# Minibinder replacements against glucose 1-dehydrogenase

The target is glucose 1-dehydrogenase from the Terrabacteria group.

Target sequence: MSVKYGLDGQVAVVTGAANGFGLAVATRLADESAKLVLVDRDEQALKAAAEKLGGLAVVADVSQESEVDGYVAAAVEAHGRIDLFFNNAGIEGRMAPMTELSVADFDRVWAVNARGVFMGLRAVLKVMKPQGSGVIVNTASMAAIKGAATFSPYIASKHAVLGLTKSAALEAAPYGIRVNCVAPGHIDTRMARDLTAQIDPADPDGVFRAVSESVPYGKRYGTAAEVANLVMWLLSDESEYVSGALHLIDGGLNAG

Starting binder: GLRQRLNDLEFVLFVAFERGVNLVDDMEANGLEDDPDAKERLEGNMEATRQAIRQIAEVEAQM

Here is the predicted structure of the unmutated complex.
């Protein structure tokens, strides 16, 4: 049974809400009777999520400035405020050595993972500043603090999310607003299991286990619910003095 | 040393797998399981994952 933080009646905007971490957090917020504004570009999945959880479904591509302004305007029109923001939408991009990537390959990832996060922060902070209150969590990654060959646009974009988190936290602090980001490790989802089965159809359990062998805490994946537990704590008053930081939830994967 | 190479490979594994999971999710959500470009991107991520697993095992055998 999940910890309750007393978030009933609070207005929460969640991007990337149709699946994954976004859906897990939205589910926890619904369990707390928050007023949900669910944002995703996948219209069918988003409407199914909104039907199940309650709330306002807003179809939006976060790489488009007018659509970001639109989902914030929709939240304000419906509820007059925004109390909580989970800024979670992201994409993977093309894998290749940097010398083989086009500027368009870079721009596509940047537009969603960096500019989309910036535009969401900007639009939501314009609402939260006159309120004198608000809590924001951005989805980063371990890619925000480490590099790897062939993933440069993704790595750069997640470093940008950490930078934006720090800058927004400092600017927002005088207005009673906190801004943090989360960096999940390996998370056990149906999609992770589908991927391992495609990697080696003869031994999907072996691949699944091989991926988790690097995780110090129990040599296991975390769960979407475990990630949501951290996000919910960060959105709550129990983390009042926590702002401007990257919060790893990775079973110790990054500690070595 | 071997410890640093292991740490580097584990991060490569993490990124390749994270992106592969997100791609499988996006392909299912948007009906792209048969799209040639999406399938090629997924195969690239799967091969990167297989290579990282093999290389980790090779490094660990030397430790």
């Amino acid at each position: 049974m999940s910890v309750k933080y007393g978030l009933d009646g609070q207005v929460a905007v969640v991007t990337g809400a149709a699946n994954g971490f976004g859906l897990a957090v939205a589910t926890r917020l619904a369990d707390e009777s928050a007023k949900l504004v669910l944002v995703d570009r996948d219209e069918q999945a988003l409407k199914a999520a909104a039907e199940k959880l309650g709330g306002l479904a807003v179809v939006a591509d976060v790489s488009q400035e007018s659509e970001v302004d639109g989902y914030v305007a929709a939240a304000v029109e419906a509820h007059g405020r925004i109390d909580l923001f989970f800024n979670n939408a992201g994409i993977e991009g093309r894998m290749a050595p940097m010398t083989e990537l086009s500027v368009a390959d870079f721009d596509r990832v940047w537009a969603v993972n960096a500019r989309g996060v910036f535009m969401g922060l900007r639009a939501v902070l314009k609402v939260m500043k006159p309120q004198g209150s608000g809590v924001i969590v951005n989805t980063a990654s371990m890619a925000a603090i480490k590099g790897a060959a062939t993933f440069s646009p993704y790595i750069a974009s997640k470093h940008a999310v950490l930078g934006l988190t720090k800058s927004a936290a400092l600017e927002a602090a005088p207005y009673g607003i906190r801004v943090n980001c989360v960096a999940p490790g390996h998370i056990d989802t149906r999609m992770a299991r589908d991927l391992t089965a495609q990697i080696d159809p003869a031994d999907p359990d072996g691949v699944f286990r091989a991926v988790s062998e690097s995780v110090p805490y129990g040599k296991r994946y975390g769960t979407a619910a475990e990630v949501a537990n951290l996000v919910m704590w960060l959105l709550s008053d129990e983390s009042e003095y926590v702002s401007g930081a990257l919060h790893l939830i990775d079973g110790g994967l990054n500690a070595g | 040393g071997l410890r640093q190479r292991l740490n580097d490979l584990e991060f490569v594994l993490f990124v390749a797998f994270e992106r592969g999971v997100n791609l499988v999710d996006d392909m299912e959500a948007n009906g792209l399981e048969d799209d040639p470009d999406a399938k090629e991107r997924l195969e690239g991520n799967m091969e990167a994952t297989r290579q990282a697993i093999r290389q980790i095992a090779e490094v660990e055998a030397q430790m």

All structures here are computer models, and the binding outcomes drawn from them are predictions, not measurements.

## p.Phe14His

Binder Phe14, in helix 1, rests against target Met142, Pro184, Gly185, His186 and Leu253. Can histidine stand in?

Prediction: Binding is expected to diminish sharply, and no reliable pose emerges. This largely nonpolar patch probably suits a less polar ring.

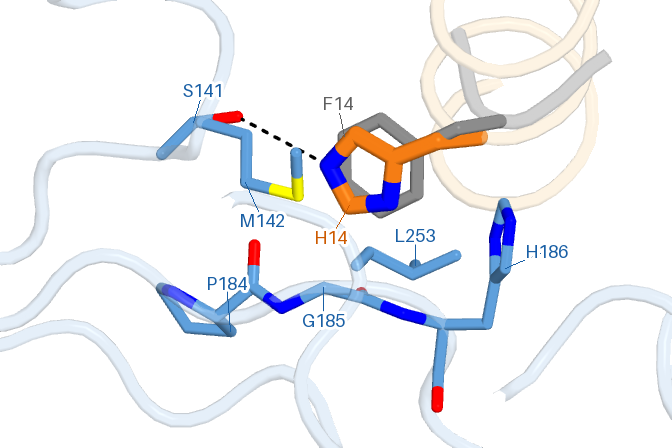
p.Phe14His near target Met142, Pro184 and His186, with the old side chain gray, the new one orange and target residues blue. Here and below, any dashes link polar atoms that lie close in one sampled model; a bond that most other predictions lack is treated as absent in the text.

## p.Asn22Leu

Binder Asn22, in helix 1, has no lasting target contact. What does leucine do here?

Prediction: The calculation favors this mutant, making it the baseline. Leucine meets target Ile91, Glu92 and Tyr154, probably burying more nonpolar surface.

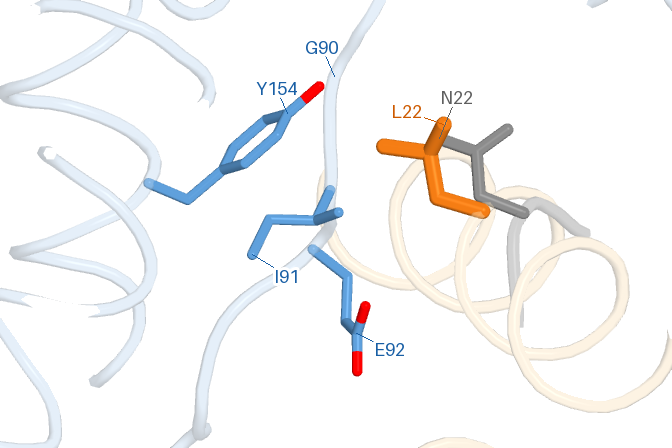
p.Asn22Leu beside target Ile91, Glu92 and Tyr154.

## p.Phe11Ile/p.Phe17Met/p.Glu18Asn/p.Gly44Arg

Binder Phe11 covers target Met142, Ala143 and Lys146 through Ala148; Phe17 lies against a patch including His186, Leu195 and Tyr221. Glu18 hydrogen-bonds to target Ser141 and Tyr154, while Gly44 grazes Met95. What if all change?

Prediction: The mutant is far inferior by the score, with no dependable placement. Lost rings or a shortened hydrogen-bonding group could be responsible.

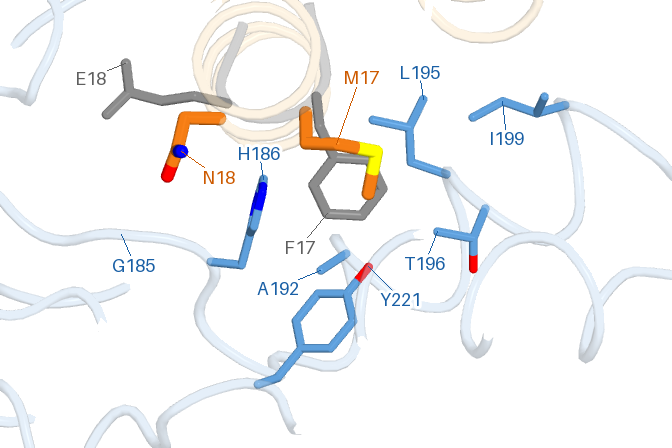
p.Phe17Met/p.Glu18Asn with target His186, Leu195 and Tyr221.

## p.Leu23Pro

Binder Leu23 touches target Glu92 from helix 1. How does proline fare?

Prediction: It is predicted to destabilize the complex severely, leaving the pose uncertain. Proline lacks a backbone NH and probably disrupts the helix.

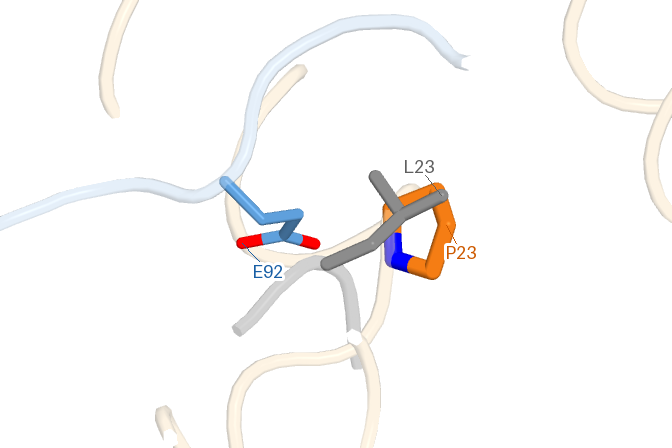
p.Leu23Pro beside target Glu92.

## p.Val24Gln

Binder Val24 leans on target Met191 and Leu195. What happens with a polar side chain?

Prediction: The calculation disfavors it, although glutamine hydrogen-bonds to target Gln198 and the backbone of Met191 and Leu195. Those bonds may not repay the cost of shedding water from the amide.

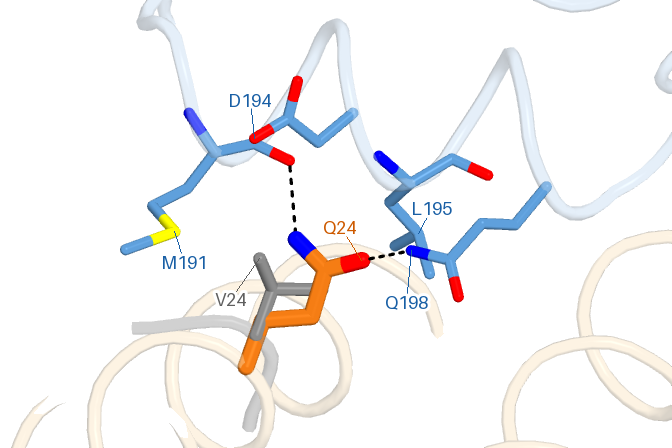
p.Val24Gln among target Met191, Leu195 and Gln198.

## p.Met46Arg

Binder Met46, in helix 2, contacts target Gln198 and Ile199. Does arginine suit this spot?

Prediction: Arginine is predicted to diminish binding. It keeps both neighbors and hydrogen-bonds to target Gln198, so the contacts leave the loss unexplained.

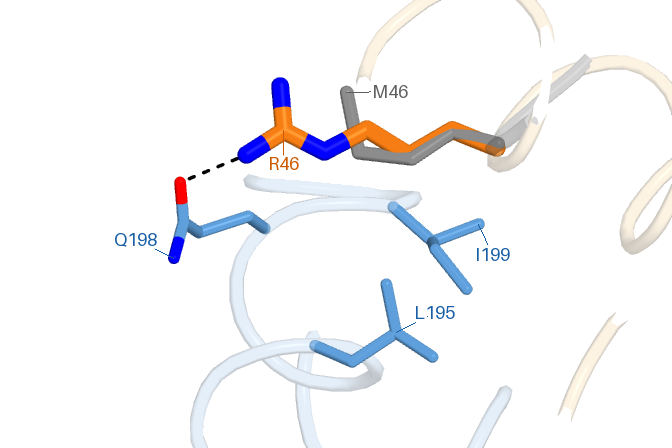
p.Met46Arg beside target Gln198 and Ile199.

## p.Glu10Ala/p.Leu22Phe/p.Leu42Phe/p.Arg50Phe

Binder Glu10 touches target Ser214, Leu22 meets Ile91, Glu92 and Tyr154, and Leu42 skims Leu195 and Gln198. Binder Arg50 hydrogen-bonds to the target's Ile199 backbone. What do alanine and three phenylalanines bring?

Prediction: The result is much inferior by the score and cannot be placed reliably. Crowding or the lost hydrogen bond may contribute.

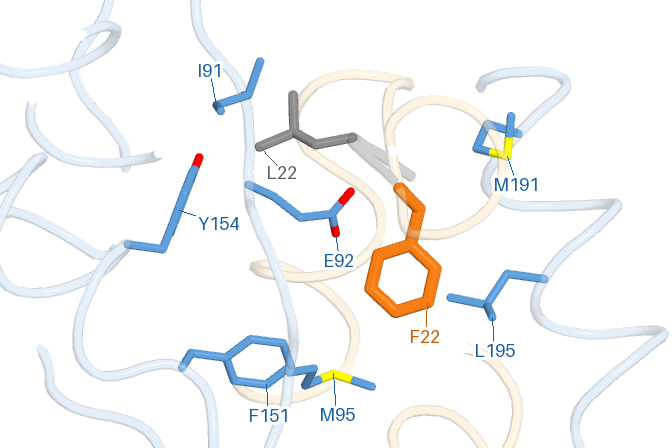
p.Leu22Phe among target Ile91, Glu92 and Tyr154.

## p.Arg19Tyr/p.Leu22His

Binder Arg19 hydrogen-bonds to the backbone of target Glu92 and Gly93 and touches Met95, Phe151 and Tyr154. Binder Leu22 shares Glu92 and Tyr154 and reaches Ile91. How do rings compare?

Prediction: This pair is disfavored by the calculation. Both hydrogen-bond to target Glu92, but tyrosine loses the Gly93 bond and histidine leaves Ile91 and Tyr154. Either loss could matter.

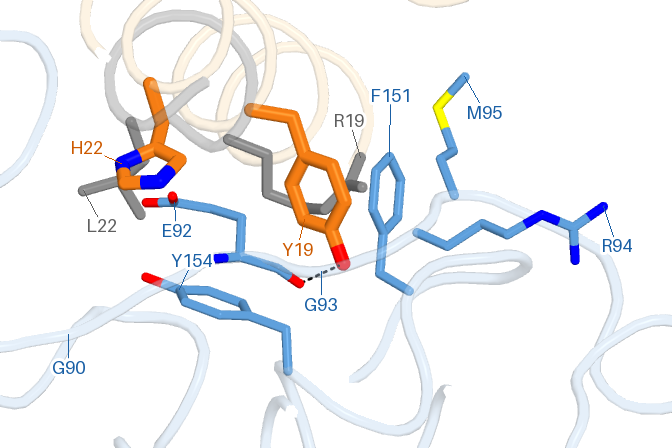
p.Arg19Tyr/p.Leu22His near target Glu92, Gly93 and Tyr154.

## p.Asp25Glu

Binder Asp25, in helix 1, hydrogen-bonds to target Asn19. What does an extra methylene change?

Prediction: It is predicted to boost binding and joins the baseline. Glutamate trades that bond for contact with target Met191, which its longer stem may cover better.

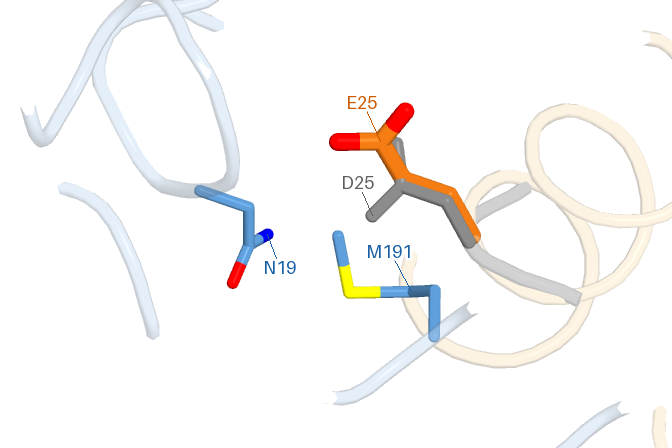
p.Asp25Glu with target Asn19 and Met191.

## p.Val24Ile

Binder Val24 now sits against target Met191, Asp194 and Leu195. How does the slightly larger isoleucine perform?

Prediction: The calculation strongly disfavors it and finds no trustworthy pose. The contacts do not explain so large an effect.

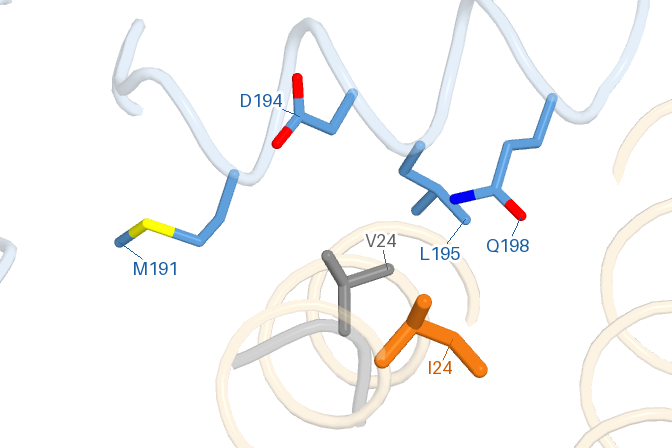
p.Val24Ile laid onto the baseline's pose, near target Met191, Asp194 and Leu195.

## p.Arg19Gln/p.Val21Ala

Binder Arg19 bonds to the target's Glu92 and Gly93 backbone, while binder Val21 touches Met191 and Ala192. What if both shrink?

Prediction: The pair is predicted to stabilize the complex and is carried forward. Glutamine retains the bond to target Gly93 and contact with Glu92, Phe151 and Tyr154; alanine keeps Met191. Less bulk may let helix 1 settle, as binder Ala16 now reaches target Phe151.

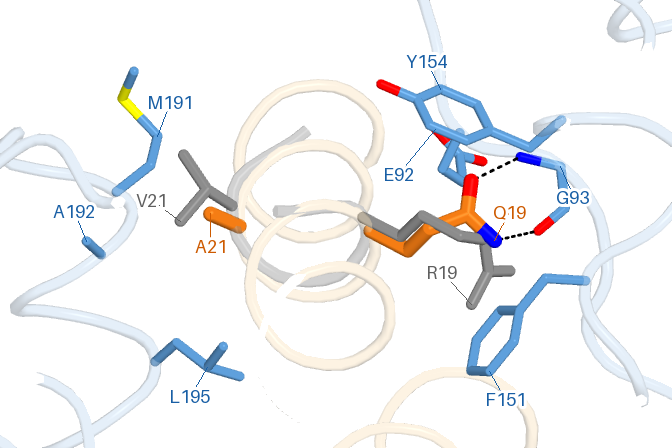
p.Arg19Gln/p.Val21Ala near target Gly93, Phe151 and Met191.

## p.Asp26His/p.Met46Lys

Binder Asp26 forms a salt bridge with target Arg41 but lies near the like-charged Glu92. Binder Met46 touches target Leu195, Gln198 and Ile199. Where do histidine and lysine lead?

Prediction: The score is about level, so the baseline stays. Histidine hydrogen-bonds to target Glu92 and lysine to Gln198, perhaps offsetting the lost salt bridge and Leu195 contact.

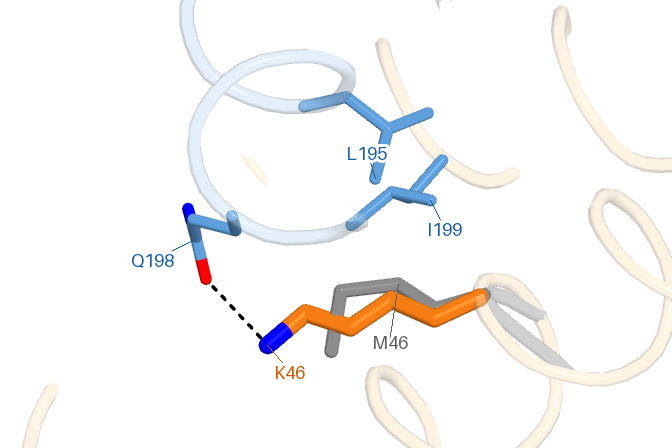
p.Met46Lys beside target Leu195, Gln198 and Ile199.

## p.Leu13Ile/p.Ala29Arg/p.Asp37Ser/p.Ile53Phe

Binder Leu13, Ala29 and Ile53 touch target Val211, Asp42 and Ala210, respectively; binder Asp37 has no regular partner. How does this combination fare?

Prediction: Modeled binding diminishes greatly. Arginine forms salt bridges with target Asp40 and Asp42, and phenylalanine adds Val211, while serine remains unpaired. Arginine's closeness to target Arg41, or isoleucine's faint contact with Val211, may outweigh the gains.

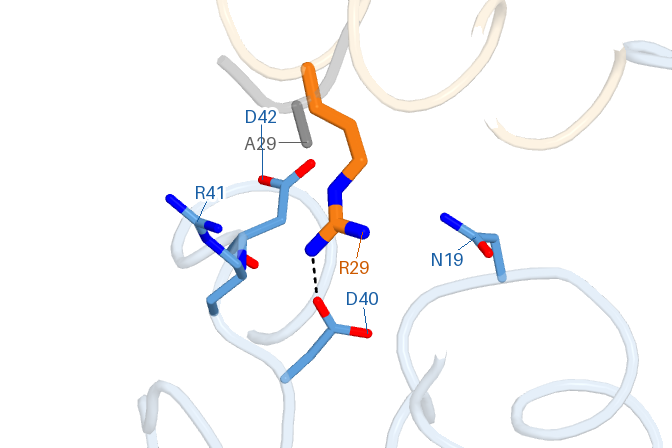
p.Ala29Arg near target Asp40, Arg41 and Asp42.

## p.Phe11Tyr/p.Val12Thr/p.Glu18Tyr/p.Glu25Asp

Binder Phe11 covers the target patch around Met142 and Ala148, and Val12 brushes Ala148 and Phe151. Binder Glu18 bonds to target Ser141 and Tyr154, and Glu25 touches Met191. What follows from three hydroxyl-bearing residues and a shorter acid?

Prediction: The complex is predicted to be heavily destabilized, with no settled pose. The tyrosines may not fit, and the earlier gain at 25 is reversed, but no cause is isolated.

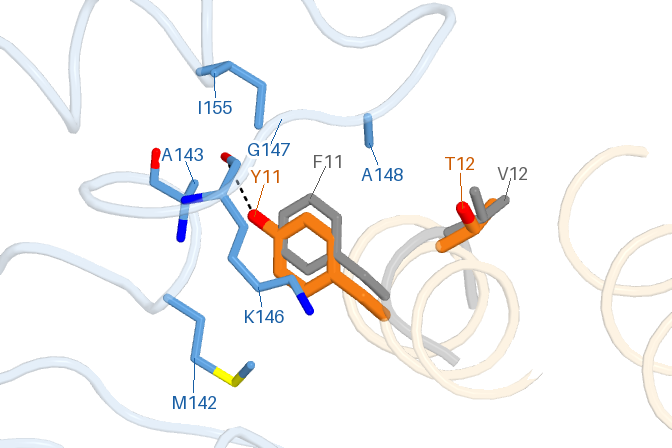
p.Phe11Tyr/p.Val12Thr near target Met142, Lys146 and Ala148.

## p.Gln19Asn/p.Val24Ile/p.Asn45Leu/p.Met46Lys

Binder Gln19 bonds to the target's Gly93 backbone, and Val24 touches Met191 and Leu195. In helix 2, Asn45 grazes target Met95, while Met46 meets Leu195, Gln198 and Ile199. What is their joint effect?

Prediction: This mutant is superior by the score and becomes the baseline. Asparagine keeps the Gly93 bond, isoleucine contacts target Asp194 and Leu195, and lysine bonds to Gln198. Leucine covers target Met95 and Phe151, a plausible but unisolated gain. Isoleucine at 24 fared badly alone, so its effect seems to depend on context.

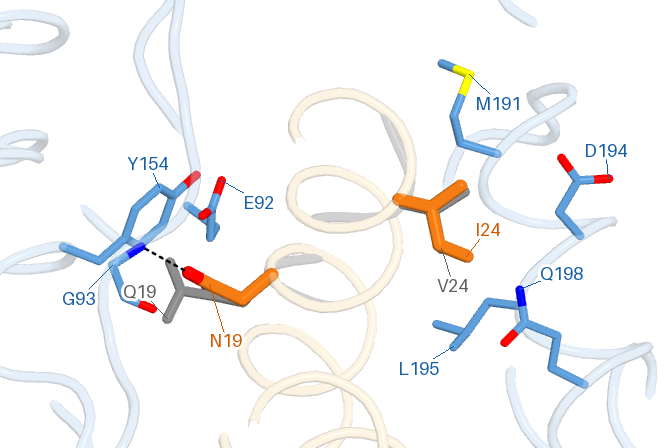
p.Gln19Asn/p.Val24Ile near target Gly93, Asp194 and Leu195.

## p.Leu13Gln/p.Lys46Met

Binder Leu13 touches target Val211, and binder Lys46 hydrogen-bonds to Gln198. What happens when one turns polar and the other nonpolar?

Prediction: Expected binding hardly moves, and the baseline stands. Glutamine keeps target Val211 and bonds to Ser214; methionine exchanges the Gln198 bond for Leu195 contact. Both sites may be tolerant, or the effects may cancel.

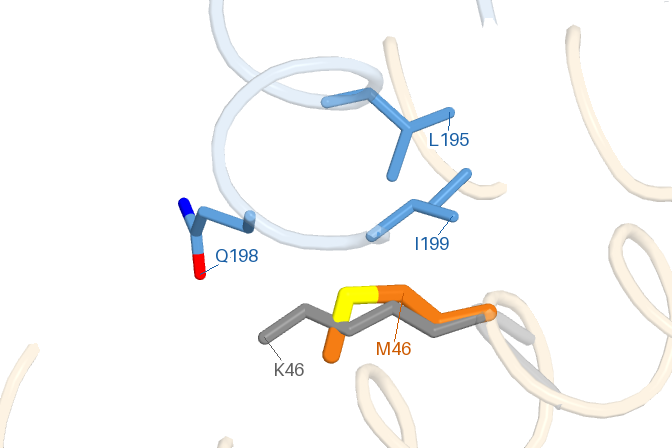
p.Lys46Met beside target Leu195, Gln198 and Ile199.

## p.Glu10Lys/p.Val15Pro/p.Asp37Asn/p.Arg41Lys

Binder Glu10 touches target Ser214, and Val15 contacts Phe151 and Tyr154. Binder Asp37 and Arg41 form salt bridges with target Arg94 and Glu92, respectively. How does this set behave?

Prediction: It is strongly disfavored by the calculation, which yields no credible pose. Proline within helix 1 is a likely cause, though neutralizing binder Asp37 could also hurt.

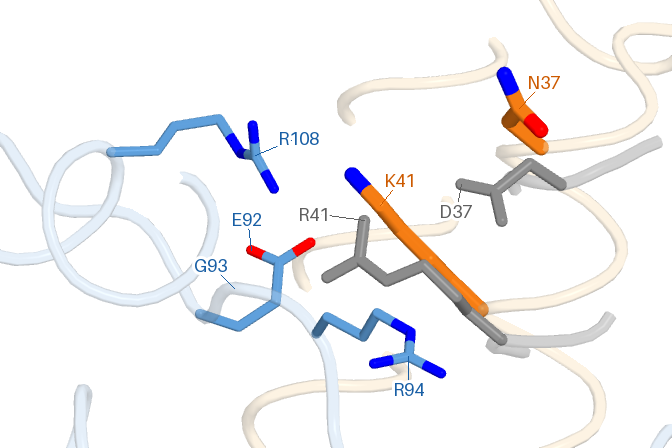
p.Asp37Asn/p.Arg41Lys near target Glu92, Arg94 and Arg108.

## p.Glu10Ile

Binder Glu10 rests on target Ser214. Does a nonpolar replacement matter?

Prediction: The score is essentially unchanged, and the baseline remains. Isoleucine adds contact with target Leu253, apparently without net benefit.

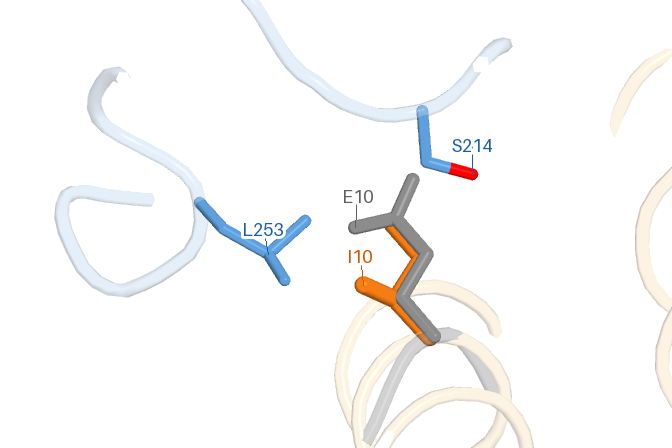
p.Glu10Ile beside target Ser214 and Leu253.

## What the predictions favor

The best design carries p.Arg19Asn/p.Val21Ala/p.Asn22Leu/p.Val24Ile/p.Asp25Glu/p.Asn45Leu/p.Met46Lys. It is far superior to the starting binder by the score, with a confidently modeled interface.

Final binder: GLRQRLNDLEFVLFVAFENGALLIEDMEANGLEDDPDAKERLEGLKEATRQAIRQIAEVEAQM

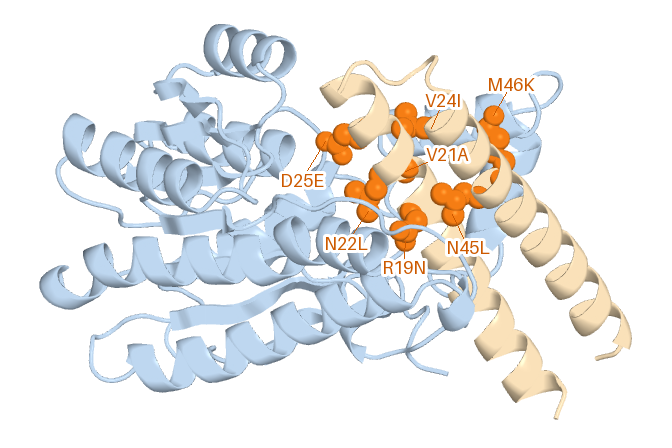
The final complex, with the target pale blue, the binder pale orange and side chains that differ from the start as orange spheres.

Helix 1 carries most of the modeled interface. The predictions favor keeping binder Phe11 and Phe14 around target Met142, Phe17 against His186 and Leu195, and Glu18 bonded to Ser141 and Tyr154. Of these, only Phe14 is tested alone.

Single replacements support leucine at binder position 22, against target Ile91 and Tyr154, and glutamate at 25, against Met191. Combined replacements suggest an amide at binder position 19 to bond with the target's Gly93 backbone, alanine at 21, and leucine at 45 over target Met95 and Phe151. Binder position 24 takes valine or, depending on context, isoleucine; 46 accepts methionine or lysine, and 10 glutamate or isoleucine.

The calculations argue against proline within helix 1, histidine at 14, glutamine at 24 and arginine at 46. An added hydrogen bond or salt bridge does not by itself ensure better predicted binding.